A tryptophan sits on one strand of our target, a bacterial DUF3892 domain-containing protein. With its nonpolar neighbours it forms a hydrophobic patch beside a helix, and a nanobody is modelled across both.

Target sequence: MITARIRCINKTDRSSAWERIRSVGGVNPDGKNWKLTLNDAIVGIENKTYAFYVERPAGDRVNVVLAKSAYGNKYLKTTSDGDQPNNLLSLPECP

Starting nanobody: EVQLVESGGGLVKPGGSLRLSCAASGRTSGIYNMAWFRQAPGKEREFVSAIYRGGSTHYADSVKGRFTISRDNAKNSLYLQMNSLRAEDTAVYYCAAYVVASETNPLNGKYYWGQGTLVTVSS

The predicted pose of the binder on its target:
């Protein structure tokens, strides 16, 4: 299982917070950037290819988990989030 | 560049069995894991089962005890044995493979998907 830090996201222009993440990204061990669409990240989490975490400014790590919206659509949030993926939404835009 | 071709779909009565196959070809040495997904009409694609390079497996709760994933490394083939089939198992079943180029750049791997095989569970 590949464990990786999400360092950035790319946002949609949608108003709903659970629809606002288009892609997630970070840095590989060789220093190269990676970026996954939301769908590919979800697929990888579901089949245990990836395990993701976010590192907050205090240096603590929180795990990324799958969640479902009120309409049944899959999205990403952290274990410390409520219903909305605020820790992910606060990340900078991916290059 | 990995090609995946599913087969074995068809019409089966509730309680019946089917065995799906997925033949992998091309640069298969980089395959990290293989999986089955399915998509019923009007629904999002959902995870069914996965098998990893080390042989460990994972199943969605809805199929545990009824479906068995396996692979034949010599034939580069993935299998899904489906028993005790139910109407809600009706879907197009997709084979997927996650392929990495190197262990130092594992997040820049790529998913490859087959075209799917239809399974219909109906009286």

Nothing here is measured at the bench; every structure and outcome is computed. Numbering is sequential along each chain and follows no antibody scheme.

That tryptophan is target W34, and the patch also includes target I2, A4, Y50 and F52. The binder's CDR3 loop sets L107 against the patch and Y111 against the helix, while framework residues F37, F47 and W113 cover more of the helix. Each candidate makes one or more swaps in the baseline, the best binder so far.

Is binding preserved, improved or reduced following T104R, L107Y and Y111H? Sharply reduced, by prediction, with no reliable pose. In the baseline, these CDR3 residues meet target D30, the patch and the helix, respectively. Tyrosine may be too bulky for the leucine's place, but simultaneous swaps cannot tell us which is responsible.

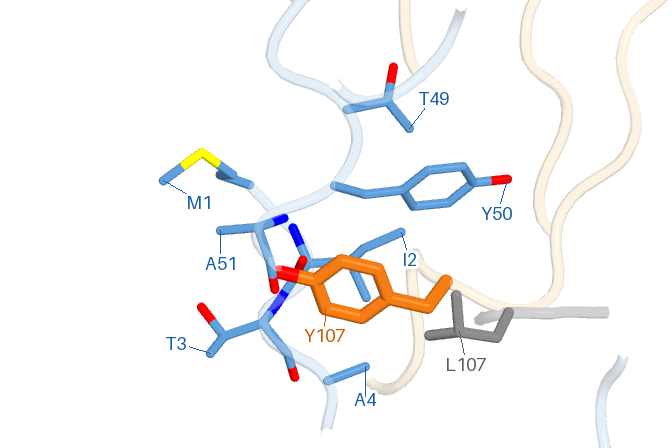
L107Y near target I2, A4 and Y50, with the old side chain gray, the new one orange and target residues blue. Dashes in these pictures mark polar contacts in a single prediction; the text goes by what most predictions agree on, which may be fewer bonds.

If N105T, P106W and Y111G are made, does binding suffer? Yes, predicted binding suffers badly, and the nanobody cannot be placed with confidence. Before the swaps, binder N105 hydrogen-bonds to target N28, P106 rests on target I2 and P29, and Y111 covers target D40, V43, G44 and Y50. Glycine removes an entire ring and tryptophan adds much bulk, though their effects are not separated here.

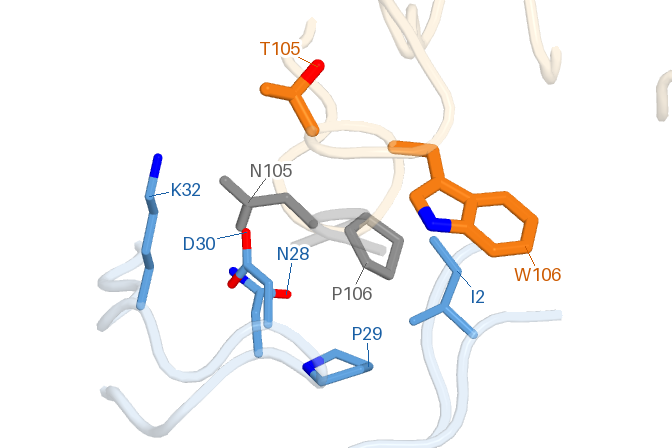
P106W and N105T beside target I2, N28, P29 and D30.

Would Y98F count as an affinity-maturing swap? No, it severely erodes modelled affinity. Y98, in CDR3, lies against target T49 and Y50 and hydrogen-bonds to the latter. Phenylalanine lacks only the hydroxyl, yet yields no dependable pose. That suggests the polar tip matters, without establishing that this particular bond is the reason.

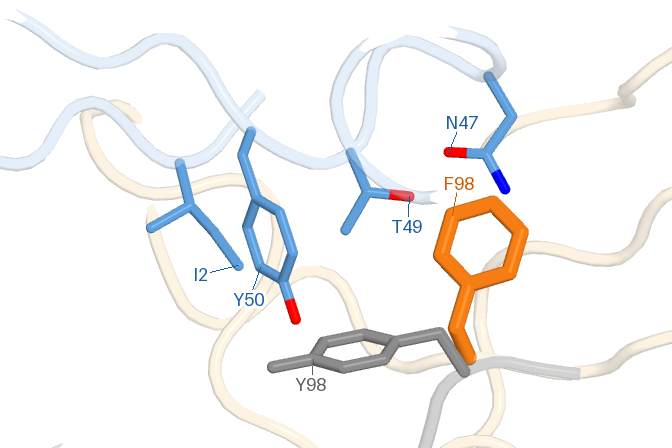
Y98F with target I2, N47, T49 and Y50.

In which direction does N105I shift affinity? Steeply downward, the model predicts. The CDR3 asparagine touches and hydrogen-bonds to target N28, whereas the isoleucine candidate has no trustworthy placement. Isoleucine branches right next to the backbone, as does the threonine tried earlier, and this loop may accommodate that shape poorly.

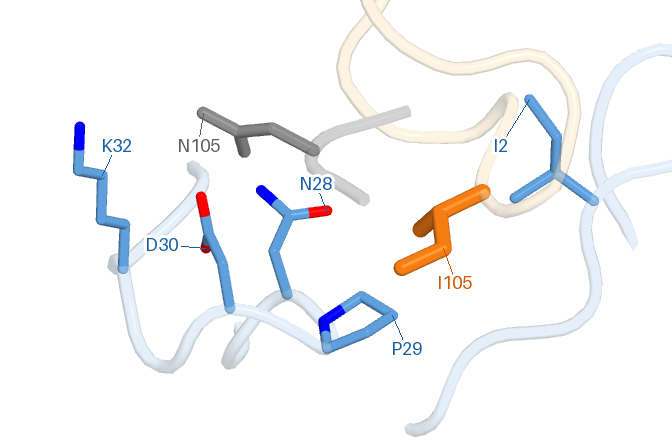
N105I near target N28, P29, D30 and K32.

Does the candidate with Y32R, A50P and N108Q show enhanced affinity over the baseline? No, computed affinity is greatly diminished and the pose uncertain. Originally, Y32 in CDR1 meets target M1, I2 and T49, A50 in CDR2 touches target N47, and N108 in CDR3 engages target N33 and W34. Proline could distort the binder's backbone, but any of the swaps may contribute.

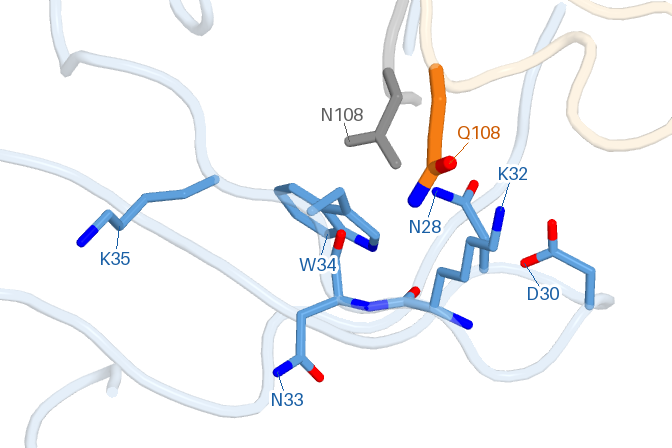
N108Q beside target N28, N33 and W34.

Is binding preserved, improved or reduced after Y52R? Improved, according to the prediction. The CDR2 tyrosine leans on target N47 and K48 and bonds to the backbone of the former. Arginine instead reaches target M1 and bonds to the backbone of target K48, while binder N33 takes up a bond to the target N47 backbone. A long, flexible hydrogen-bond donor plausibly suits this end of the helix. Y52R enters the baseline.

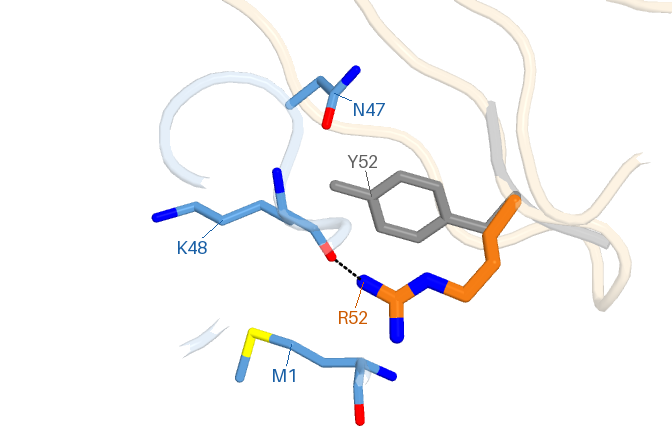
Y52R with target M1, N47 and K48.

If N105Y is made, does binding suffer? No, it is expected to hold about steady. Tyrosine gives up the hydrogen bond to target N28 but lies along target N28, P29 and D30. Elsewhere, binder Y111 gains contact with target G44, while binder Y32, N33 and Y98 lose bonds to target M1, N47 and Y50, respectively. The added packing may offset those losses. The baseline keeps N105.

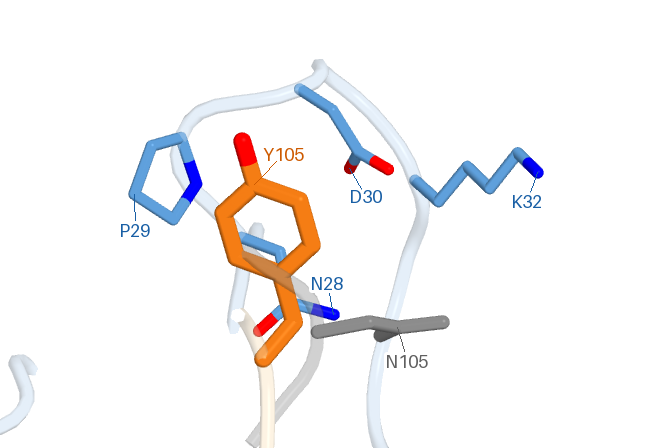
N105Y against target N28, P29, D30 and K32.

Would N33V in the binder's CDR1 mature affinity? No, it erodes predicted affinity. Asparagine hydrogen-bonds to target T49 and the backbone of target N47, whereas valine merely touches target T49. CDR3 also loses contacts with target D30 and its bond to target Y50. This spot seems to favor an amide, whose bonds a hydrocarbon side chain cannot replace.

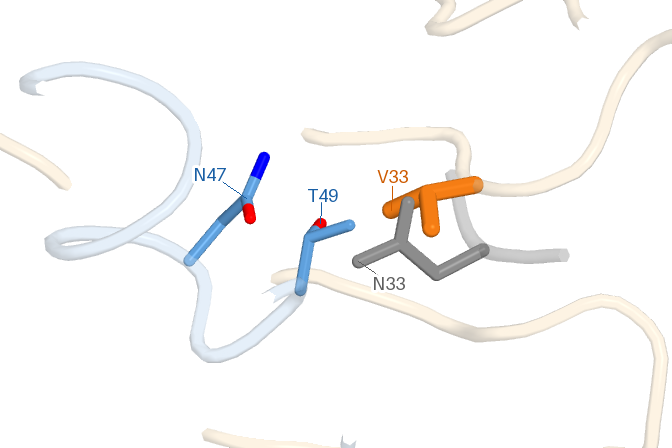
Binder N33V beside target N47 and T49.

Which way does A50S move affinity? Neither way; modelled affinity is essentially unchanged. Serine keeps this CDR2 position's contact with target N47 and adds a hydrogen bond to its backbone. Polar groups must shed water to pair up, so the new bond may only repay that cost. A50 stays in the baseline.

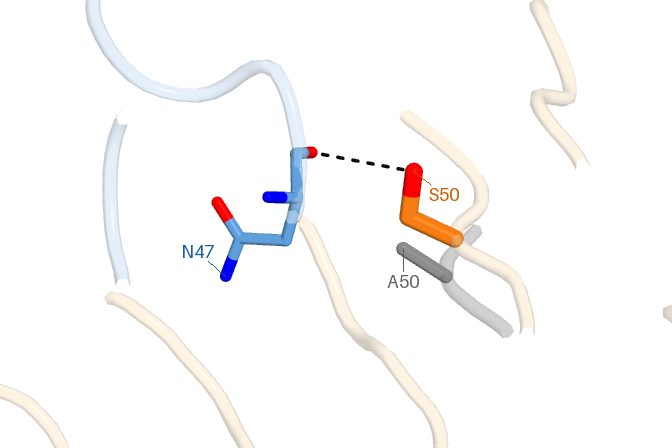
A50S next to target N47.

Does combining Y32M, N108A and Y111V enhance affinity? No, predicted affinity is much diminished, and no convincing complex emerges. These swaps remove side chains that hydrogen-bond to the target backbone at M1, N33 and G44, respectively. Valine also offers the helix far less surface than a ring, though no single loss can be blamed.

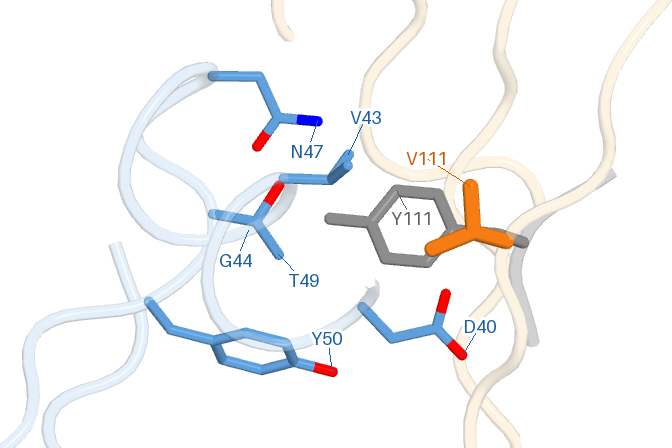
Y111V among target V43, G44, T49 and Y50.

Does P106W alone preserve, improve or reduce binding? It drastically reduces computed binding and leaves the pose unresolved. Proline fits against target I2 and P29 while restricting the CDR3 backbone. Tryptophan probably crowds that space, loosens the loop's shape, or both.

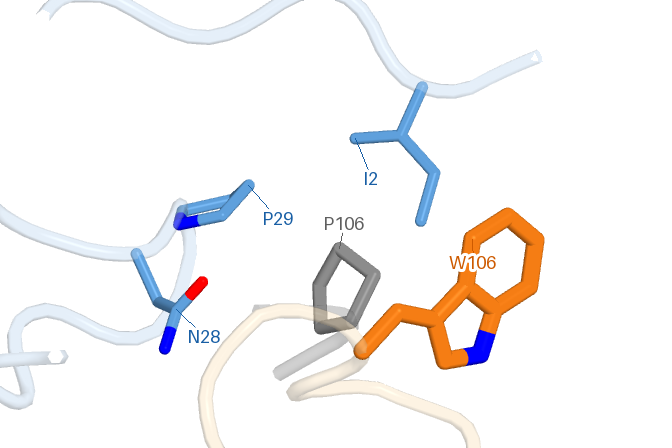
P106W near target I2, N28 and P29.

If R52Y, N105Y and Y111F are made together, does binding suffer? No, predicted binding actually improves. The restored Y52 bonds to the target N47 backbone, and Y105 spreads over target N28, P29 and D30. F111 gives up tyrosine's bonds to target G44 and T49 and settles along target D40, V43, G44 and N47. Binder N108 gains a bond to target N28, although binder Y32, N33 and A50 lose contacts.

Y111F is a tempting explanation, since the other choices showed no advantage separately, but it is never tested alone. All three swaps pass into the baseline.

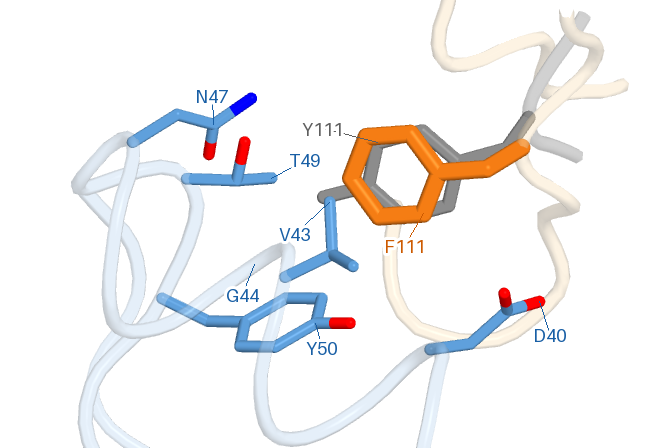
Y111F with target D40, V43, G44, N47 and T49.

Is N33S in the binder an affinity-maturing swap? No, modelled affinity falls. Both side chains hydrogen-bond to target T49, so the contacts do not explain the drop. Together with the valine result, it suggests that asparagine's particular reach and shape matter beyond simple polarity.

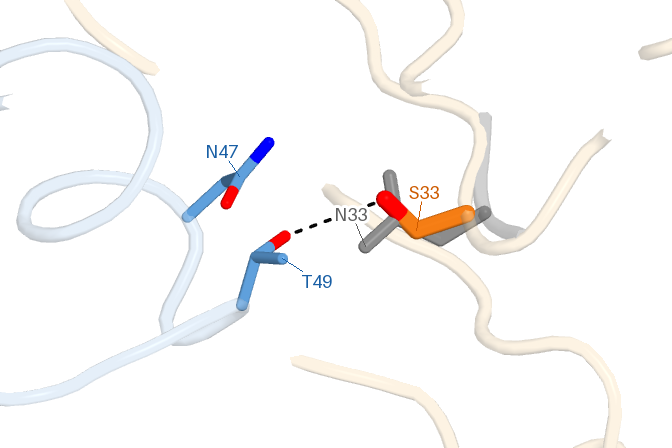
Binder N33S beside target N47 and T49.

In which direction does G109N shift affinity? Far downward, by prediction. This CDR3 glycine only grazes target L36, yet with asparagine the model finds no assured pose. Glycine may allow a tight turn or a close approach that a side chain obstructs, so sparse contact need not mean spare room.

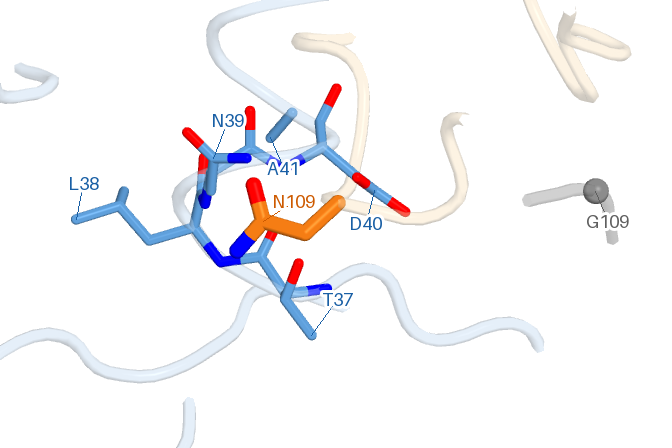
G109N near target T37, L38, N39 and D40.

Does the Y32L candidate show enhanced affinity over the baseline? Yes, computed affinity is enhanced. The CDR1 tyrosine touches target T49, while leucine makes no lasting target contact. The gains appear elsewhere, as binder N33 bonds to target N47 and binder Y105 reaches target K32. The benefit is therefore probably indirect, perhaps through the way the loops settle. Y32L is carried forward.

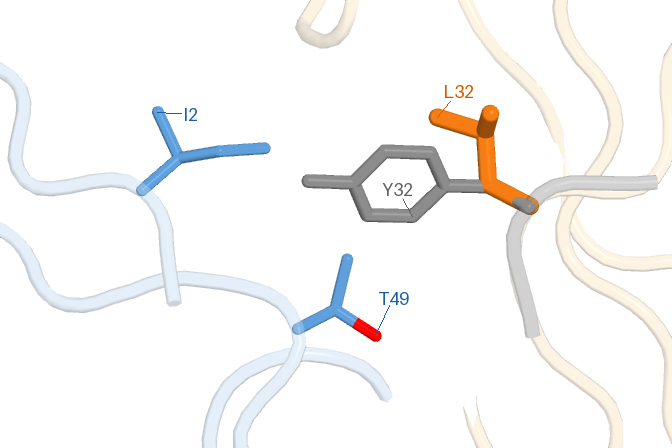
Y32L with target I2 and T49.

Is binding preserved, improved or reduced following Y52R, L107N and F111Y? Heavily reduced in the model, with no credible placement. Baseline Y52 meets target N47 and K48, L107 fills the patch, and F111 lines the helix. R52 and Y111 both appear in an earlier baseline, so suspicion falls on putting polar asparagine into a hydrophobic patch, although that swap is not isolated.

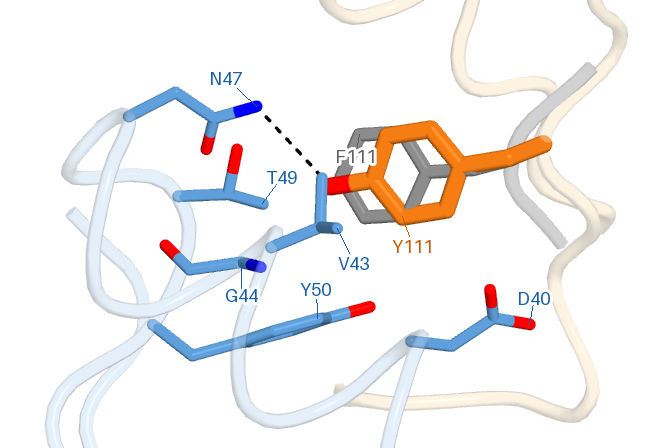
F111Y among target D40, V43, G44 and N47.

If L107I is made, does binding suffer? Yes, predicted binding suffers greatly. Isoleucine retains target A4, W34 and Y50, picks up target L36 and makes a backbone bond to target N28, but loses target I2 and F52. Binder Y105 also loses interactions with target N28, D30 and K32, while binder Y98 and F111 gain some packing. With size and hydrophobicity nearly equal, the likely cause is where the side chain branches.

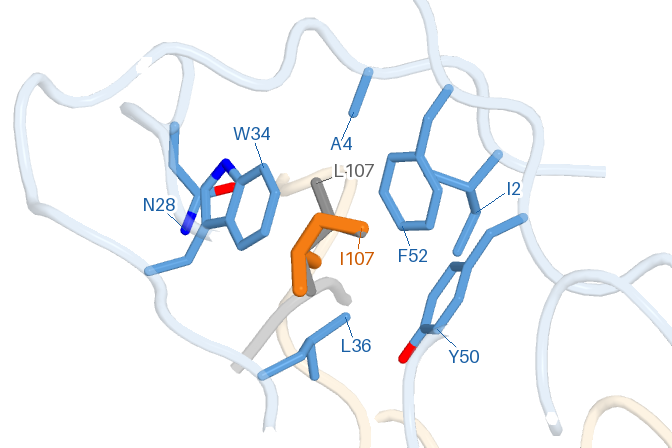
L107I amid target I2, A4, W34, L36, Y50 and F52.

Would F111L mature affinity? No, expected affinity erodes sharply, and the binding pose becomes doubtful. Phenylalanine spans target D40, V43, G44 and N47, with its backbone bonded to the first of these. Leucine is also hydrophobic, but apparently cannot replace a broad, flat ring on this helix.

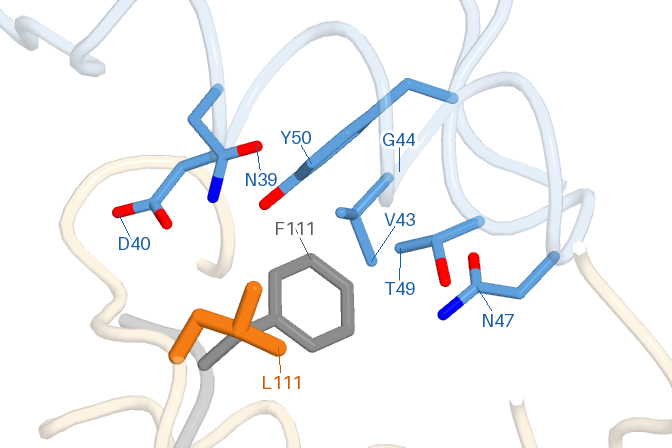
F111L beside target D40, V43, G44 and N47.

Which way do G54D, V99A and Y105N together shift affinity? Strongly downward, the model predicts. Binder positions 54 in CDR2 and 99 in CDR3 have no persistent target contact before or after. N105 bonds to target N28 and D30, and binder Y98, P106 and L107 regain contacts, but F111 loses its bond to target D40 and its contact with target N47. These trades do not readily explain so large a drop, and the swaps cannot be judged separately.

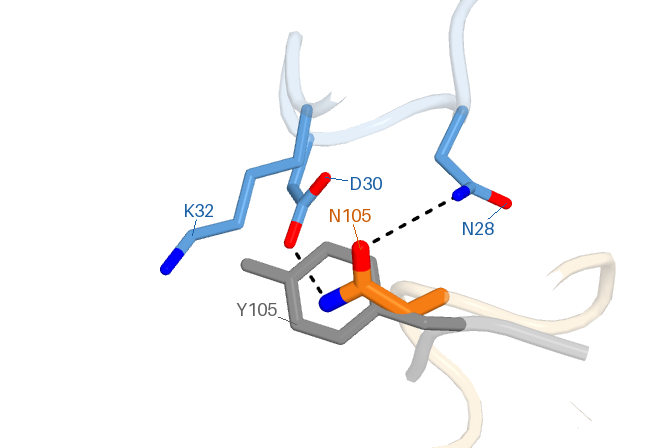
Y105N with target N28, D30 and K32.

The best design overall carries Y32L, N105Y and Y111F. It is predicted to bind far better than the starting nanobody, with a confidently modelled interface.

Final nanobody: EVQLVESGGGLVKPGGSLRLSCAASGRTSGILNMAWFRQAPGKEREFVSAIYRGGSTHYADSVKGRFTISRDNAKNSLYLQMNSLRAEDTAVYYCAAYVVASETYPLNGKFYWGQGTLVTVSS

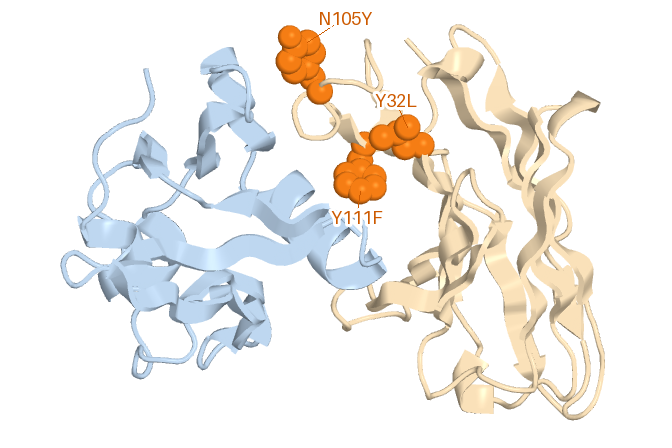
The whole final complex, with the target pale blue, the binder pale orange and the side chains from Y32L, N105Y and Y111F as orange spheres.

What, then, does this target want from a binder? The predictions favor a closely fitted CDR3, with leucine at 107 in the patch around target W34 and a six-membered aromatic ring at 111 along the helix. The best combination pairs F111 with Y105, which lies over target N28, D30 and K32. Around these, the predictions favor keeping binder Y98 with its hydroxyl, compact P106 and G109 with no side chain. Binder N108 and the framework aromatics also make contact, though their individual contributions are untested.

Near target N47, K48 and T49, the predictions favor hydrogen-bonding side chains on the binder: asparagine at 33, and tyrosine or, in one background, arginine at 52. Binder position 50 accepts alanine or serine, and 32 does better with leucine than tyrosine. They argue against branching next to the backbone at 105 or 107, adding bulk at 106 or 109, and giving up the ring at 111.